A phenylalanine projecting from a loop marked the binding site on the target, a DUF222 domain-containing protein from Mycolicibacterium. The helices flanking that loop presented a second phenylalanine, a tryptophan and several histidines to a 70-residue minibinder. All structures and binding outcomes described here were predicted by computation, and none came from an assay.

Target sequence: MGSSAVADREAMLAALAQIEELTAQMNRLSIDAFTDAELLDMQQRREAIARAQPVLDHRVYQRITSQSSPVALGAKNYAAVLSQRLRISTSEAHRRLDEAALFGPRTSLTGEPLAPTMPGFARGQAQGLIGAEHIKHLRWFFRELPGFVDFQTRENVEAQLAQHACERACQDFCV

Starting binder sequence: DESEENKKELIEFIERIVERIIEKLSDEESDEMIFKVLGLMKKIKEDPGKISNKTIQKVIVELFKILLKN

Predicted complex (target, then binder):
């Protein structure tokens, strides 16, 4: 592991510290000088940031679940690991793990990188164009698809739906 | 036969989507959704042969667009 990986570790820790500091600063700042339109613009920006936040989560959870057992991490299953460490409900932990399995990086049996299971939606999320409601409907929708629908049709549907979802988000922001 | 079973499964899938979202819609949104859904179900029922993969894809895409509209 080279010095580039060590530099990325240090950069990540520094970025996290800055996010913590800036979050506290924003929470203290007055909004009295803002117009209501400006406040809505601010919230749009904050929402887009939130929509893209899971990109790192997916890499983290896929790494952990591929390399460690839940017992090695101190719990009976991965949802319990997350629930205990992150102070979230078991339901939310399962949701995050499921999402990471759909949108996160994968490796083949021979160790080669694979595209995510849902690559179009993964790209849309990374761009901040799709949010939690899209993903909630997506997960349910594909789970409910009839069994006779073949793999190629499922892939075609995923690509077409992801394009549609991203185009609607662009229309909403640009119109 | 197997084609008719696939049609039944597809119709049941459509019905589950409707059940999931209809209570969350305004009367106007519900009317628009019901109109589109009835058209899709009629197309499926009236097709005399096996449903093509392209028809399946089109139906599924239209249903998901309805689901995302809310």
């Amino acid at each position: 592991m080279g010095s580039s990986a060590v530099a990325d570790r240090e950069a990540m820790l520094a970025a996290l510290a800055q996010i913590e500091e800036l979050t506290a600063q924003m929470n203290r700042l007055s909004i009295d000088a803002f117009t209501d339109a400006e406040l809505l613009d601010m919230q749009q920006r904050r929402e887009a940031i939130a929509r893209a936040q899971p990109v790192l989560d997916h890499r983290v959870y896929q790494r952990i679940t591929s390399q460690s057992s839940p017992v090695a991490l101190g719990a009976k299953n991965y949802a319990a690991v997350l629930s205990q460490r992150l102070r979230i409900s078991t339901s939310e932990a399962h949701r995050r793990l499921d999402e990471a399995a759909l949108f996160g990086p994968r490796t083949s049996l021979t160790g080669e990188p694979l595209a995510p299971t849902m690559p179009g939606f993964a790209r849309g999320q990374a761009q901040g164009l799709i949010g939690a409601e899209h993903i909630k409907h997506l997960r349910w929708f594909f789970r409910e698809l009839p069994g006779f629908v073949d793999f190629q049709t499922r892939e075609n549907v995923e690509a077409q739906l992801a394009q549609h979802a991203c185009e609607r988000a662009c229309q909403d922001f640009c119109v | 036969d197997e084609s008719e079973e696939n049609k039944k499964e597809l119709i049941e899938f459509i019905e589950r989507i409707v059940e999931r979202i209809i209570e969350k819609l305004s009367d106007e949104e519900s009317d628009e959704m019901i109109f589109k859904v009835l058209g899709l179900m009629k197309k499926i029922k009236e097709d005399p042969g096996k449903i093509s993969n392209k028809t399946i894809q089109k139906v599924i895409v239209e249903l998901f667009k309805i689901l995302l509209k809310n």

In the starting design, binder helix 1 ran from the loop residue F148 toward W140, while helix 3 lay across F141, V157 and L161. Here and below, residues numbered above 100 belong to the target and all others to the binder. Each new design was made from the working design, the best found up to that point.

## Design 1

V61I+F64L+K69Y left predicted affinity about the same, and the starting design was kept. In helix 3, L64 still met F141 and L161 and added F142, but lost the aromatic ring's reach to F121, H137 and L138. I61 lost L161, and Q57 lost its hydrogen bond to Q160. Y69, replacing a lysine with no stable partner, lay against H164, A165 and R168, so gains and losses may have cancelled.

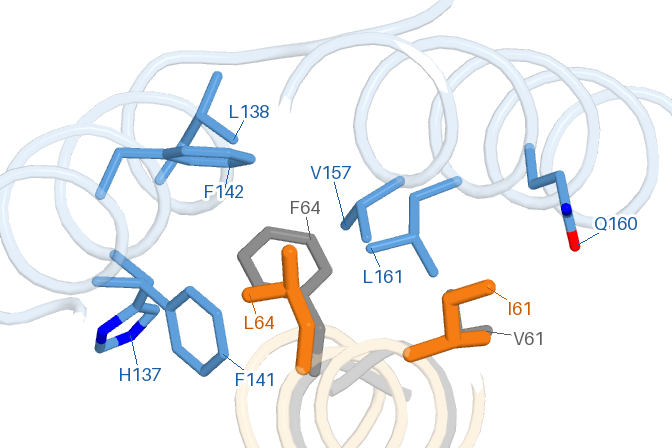
F64L and V61I beside target H137, L138, F141, V157 and L161, with old side chains in gray, new ones in orange and target residues in blue. These views use one predicted model apiece and draw its polar contacts as dashes; some don't hold up in repeat predictions, and the text doesn't count them.

## Design 2

Predicted affinity decreased with F13V+R20G. In helix 1, F13 had rested against F141, E144, L145 and P146, and R20 against W140. The variant could not be placed reliably, so its contacts were unknown. Valine may have been too small to replace the ring, and glycine both removed a side chain and could have loosened the helix.

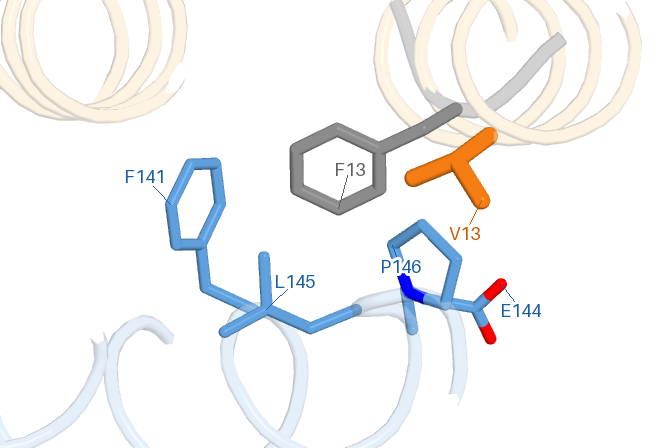
F13V with target F141, E144, L145 and P146.

## Design 3

E9Y+L10Y+R20M was neither favored nor disfavored by the calculation and was not retained. In helix 1, Y9 added P146 to the glutamate's contact with F148, Y10 engaged F148 and V149 where leucine had only grazed the loop, and M20 stayed on W140. The binder shifted, however, losing the hydrogen bonds from R16 to the E144 backbone and from N53 to D150. This rearrangement may have offset the added aromatic surface.

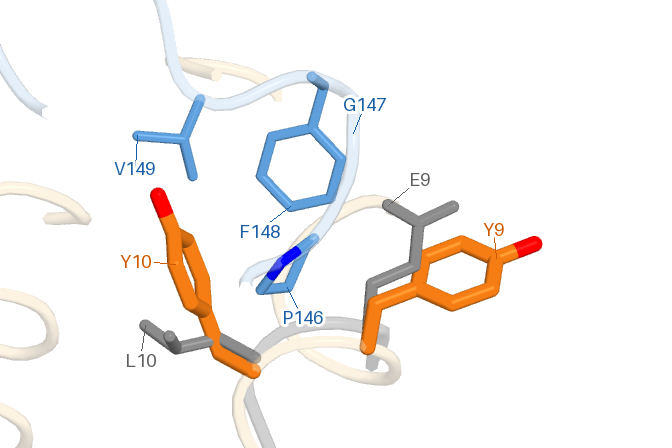
E9Y and L10Y with target P146, G147, F148 and V149.

## Design 4

With L10M+V61I, predicted affinity was higher, and this became the working design. M10 in helix 1 settled against P146 and F148, which leucine had scarcely reached. I61 in helix 3 kept Q160 and L161 but lost V157, and the hydrogen bond from Q57 to Q160 disappeared. The longer, flexible methionine plausibly fitted the nonpolar loop better, although neither substitution was tested alone.

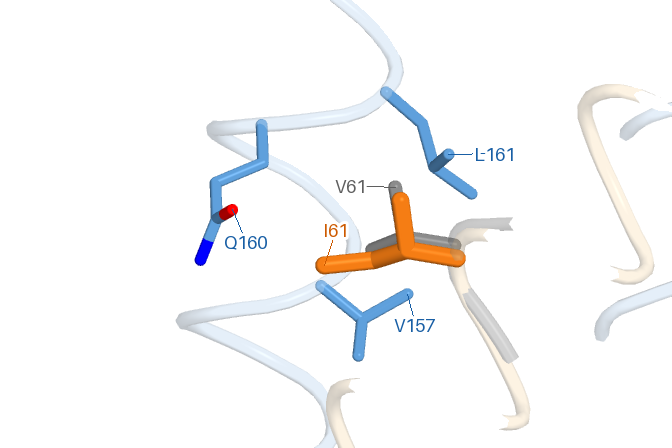
V61I with target V157, Q160 and L161.

## Design 5

I17V+K24R+E29D increased predicted affinity, and all three substitutions were carried forward. In helix 1, V17 preserved the isoleucine's contacts with W140 and F141, and R24 brushed H137 where lysine had made no lasting contact. Position 29 in helix 2 stayed out of the interface. R16 gained W140, while R20 came near the like charge of K136. These mixed changes did not clearly explain the improvement.

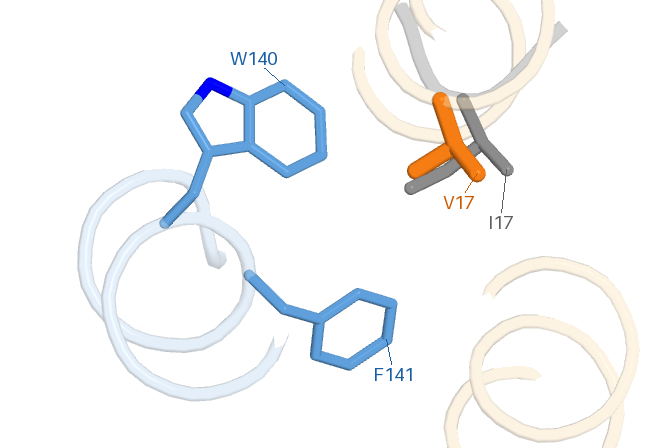
I17V with target W140 and F141.

## Design 6

Predicted affinity was essentially unchanged by D1S+N6D+K65L, which was set aside. The terminal position 1 remained free of the target, D6 met F148 as asparagine had, and L65 took the lysine's place against H164. N53 lost its hydrogen bond to D150 without evident net cost. Charge at positions 6 and 65 seemed to matter little.

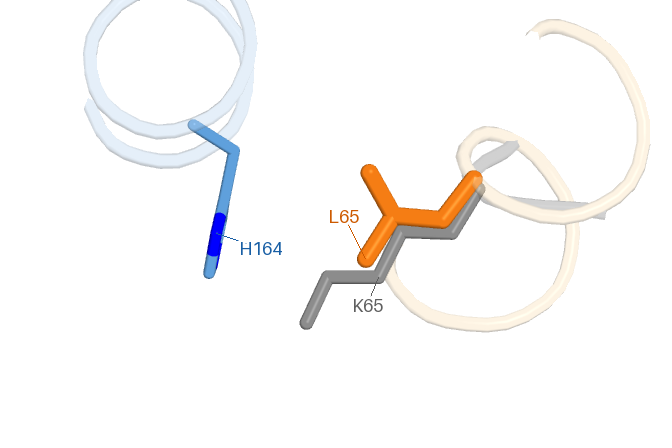
K65L with target H164.

## Design 7

F13V+R16N+K69Y was strongly disfavored by the calculation, and no dependable model of the complex emerged. Besides removing the F13 ring, it replaced an arginine that had leaned on W140, formed a salt bridge with E144 and hydrogen-bonded to that residue's backbone. Short, neutral asparagine was unlikely to do all of this. Because K69Y had been tolerated in design 1, the helix 1 substitutions were the likelier causes.

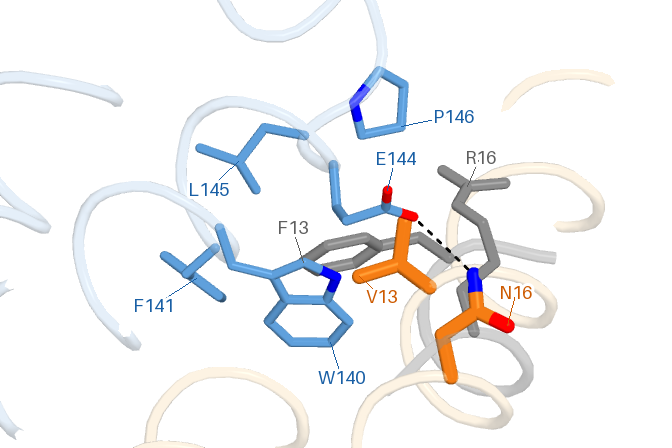
F13V and R16N with target W140, F141, E144, L145 and P146.

## Design 8

For N6H+L63N, predicted affinity was lower. H6 still touched F148, and N63 in helix 3 still touched F141. The hydrogen bond between N53 and D150 was lost, but that had also happened in designs 3 and 6 without a decline. A polar amide may have been a poor replacement for leucine against the F141 ring, though a cost from histidine could not be excluded.

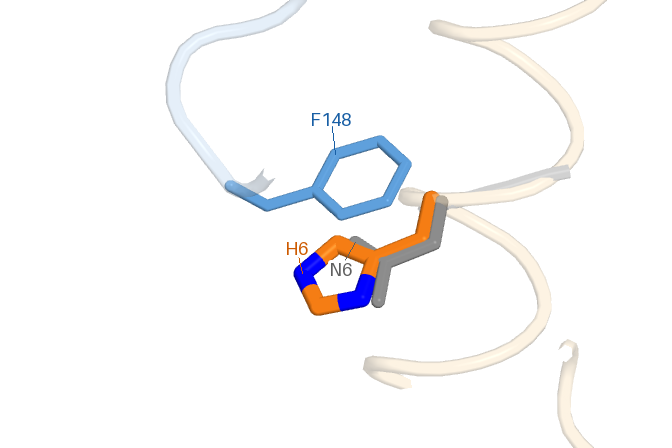
N6H with target F148.

## Design 9

N6D+I60L+L68I was favored by the calculation and became the working design. In helix 3, L60 kept F141, L145 and V157 while releasing V149, and I68 remained against H134 and H137. D6 stayed on F148. Elsewhere, F64 regained contact with H137 and V17 lost F141. Different side-chain branching may have seated helix 3 better, but the contacts singled out no one substitution.

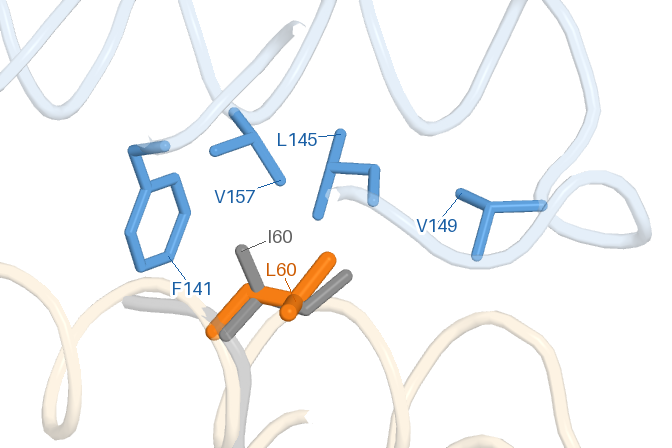
I60L with target F141, L145, V149 and V157.

## Design 10

Predicted affinity decreased sharply with M10E+I61S+F64A, and the binder's position became uncertain. M10 had covered P146 and F148, I61 had met Q160 and L161, and F64 had nestled among H134, H137, L138, F141 and L161. Putting a charge, a small hydroxyl and a methyl group in their places probably stripped hydrophobic contact from both binding helices at once.

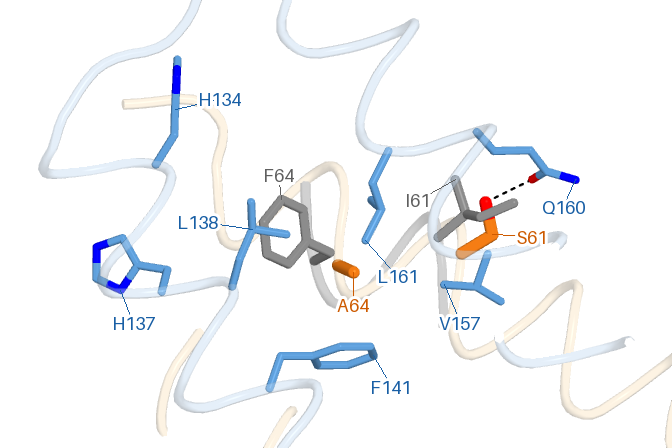
F64A and I61S with target H134, H137, L138, F141, V157, Q160 and L161.

## Design 11

D27E+N53K made no appreciable difference to predicted affinity and was not adopted. Position 27 in helix 2 had no stable target partner in either form. In helix 3, K53 replaced the hydrogen bond to D150 with a salt bridge, whose attraction may have been balanced by the cost of drawing charged groups away from water.

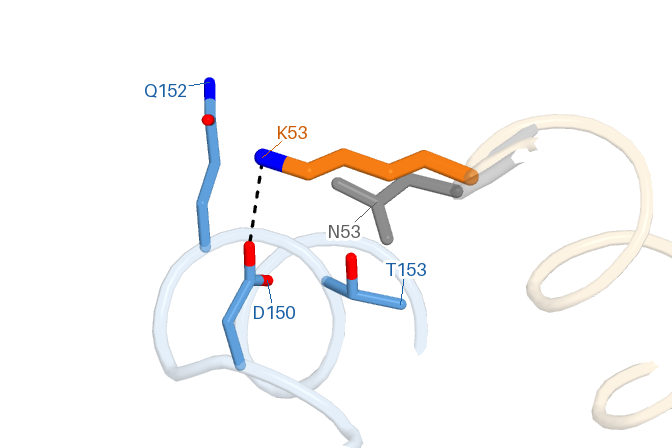
N53K with target D150, Q152 and T153.

## Design 12

With D6N+F13H+R16I, predicted affinity was much lower, and no reliable binding mode was found. D6N merely restored the original residue beside F148. Histidine offered a smaller, more polar ring than phenylalanine for the surface around F141 and P146, and isoleucine could not reproduce the arginine's polar bonds to E144. Either or both could have caused the decline.

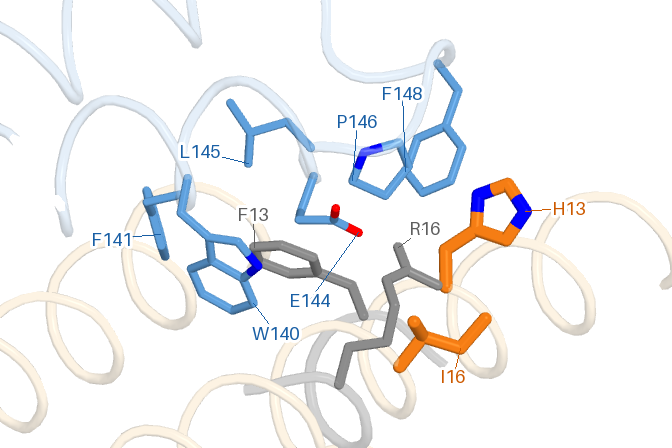
F13H and R16I with target W140, F141, E144, L145, P146 and F148.

## Design 13

R20Y+E62L was disfavored by the calculation. Y20 kept the arginine's contact with W140 and also touched and hydrogen-bonded to H137, while position 62 in helix 3 remained off the interface. V17 gained F141 and F64 gained F121, but F64 lost H137, M10 lost P146 and N53 lost its bond to D150. The tyrosine may have disturbed the wider fit, or leucine may have been ill suited to a position the target did not cover.

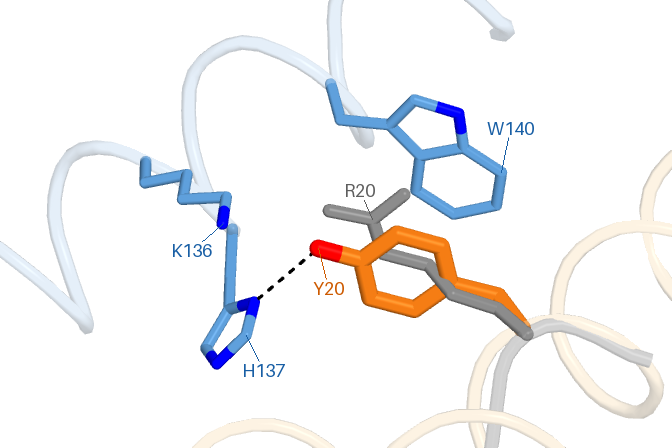
R20Y with target K136, H137 and W140.

## Design 14

Predicted affinity held roughly steady with S3A+F35R, so the working design stood. Neither position 3 in helix 1 nor position 35 in helix 2 made persistent contact with the target before or after, which probably explained why even an aromatic-to-charged exchange had so little effect.

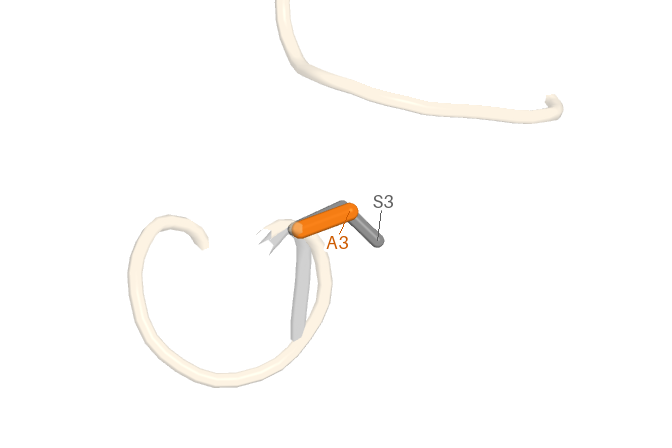
S3A, with no target residue near enough to be drawn.

## Design 15

E9N+R16Q+L67D decreased predicted affinity greatly, leaving no trustworthy structure of the complex. E9 had lain against P146 and F148, and glutamine lacked the charge with which R16 had paired with E144. In helix 3, L67 had covered H137, W140 and F141, a cluster of rings where burying an aspartate would probably be costly. The individual contributions could not be separated.

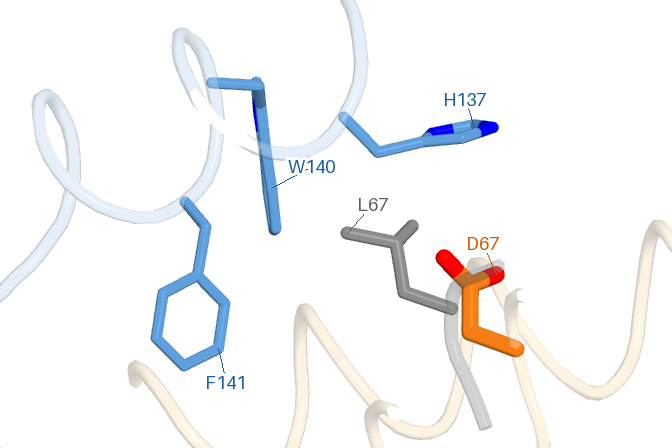
L67D with target H137, W140 and F141.

## Design 16

For E9L+F13Q+R16M, predicted affinity was far lower. Q13 touched P146 and F148, abandoning the phenylalanine's contacts with F141, E144 and L145, and neither L9 nor M16 held on to the target. Helix 1 appeared to have slid along the site: I14 reached F148, V17 moved from W140 to P146, and R20 took over the salt bridge with E144. These replacements apparently did not make up for the original fit.

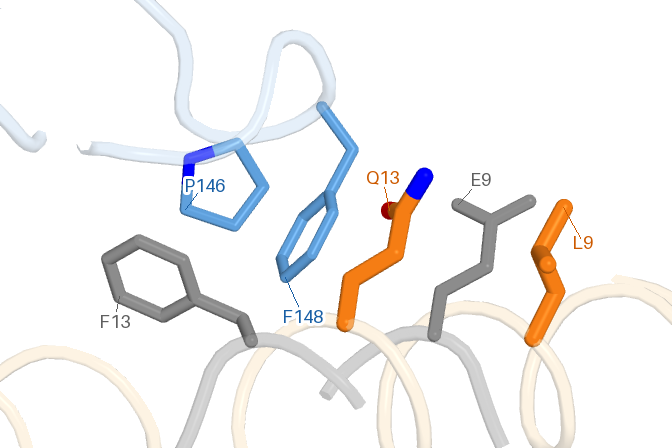
F13Q and E9L with target P146 and F148, the old binder superimposed on the new pose.

## Design 17

I51L+Q57T gave much the same predicted affinity and was not carried forward. L51, in a binder loop, reached F148 where isoleucine had made no regular contact. In helix 3, the shorter T57 kept V157 but lost the hydrogen bond to N156, while N53 gained a hydrogen bond to T153 and I61 met V157. The exchanges seemed to balance.

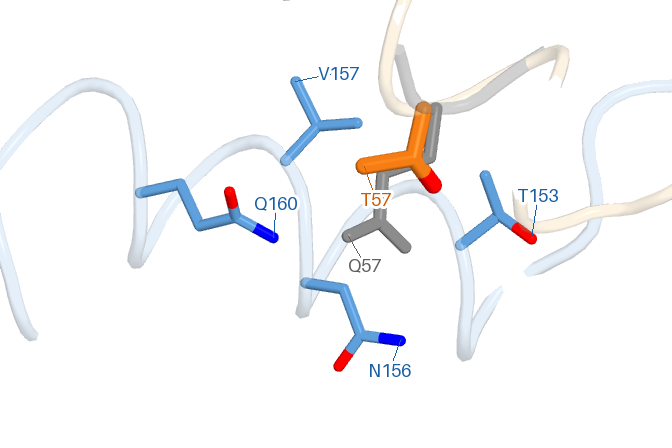
Q57T with target T153, N156, V157 and Q160.

## The final design and the preferences of the site

Design 9 was the best overall, with a much higher predicted affinity than the starting design. It had accumulated N6D+L10M+I17V+K24R+E29D+I60L+V61I+L68I.

Final binder sequence: DESEEDKKEMIEFIERVVERIIERLSDEDSDEMIFKVLGLMKKIKEDPGKISNKTIQKVLIELFKILIKN

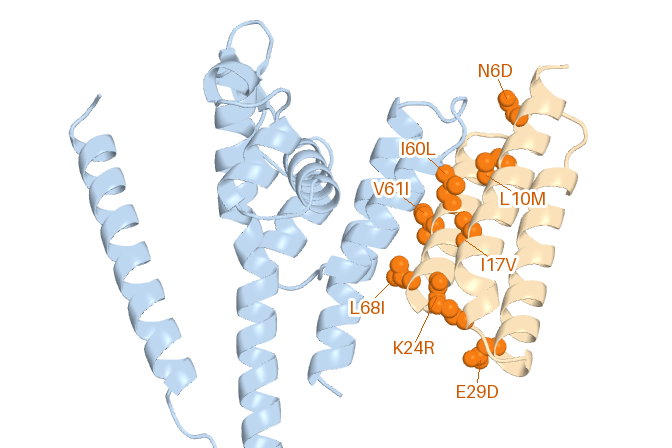
The final complex, with the target in pale blue, the binder in pale orange and side chains that differ from the start as orange spheres.

On binder helix 1, the predictions favored keeping phenylalanine at position 13, against F141, L145 and P146, and arginine at 16, spanning W140 and E144. Every design that replaced either was disfavored, although always alongside other substitutions. The favored combinations also placed a flexible nonpolar methionine at 10, against P146 and F148, and a compact valine at 17, beside W140.

On helix 3, they favored a continuous hydrophobic face: aliphatic residues at 60, 61, 63, 67 and 68 around a bulky nonpolar residue at 64, together covering F141 and its neighbors from H134 to L161. Positions 6, 53, 57 and 65 were more permissive, and an added salt bridge or aromatic contact brought no assured gain. The predictions argued against small or polar replacements on the hydrophobic face, against losing the ring at 13 or the charge at 16, and for mostly conservative adjustments of side-chain shape around those positions.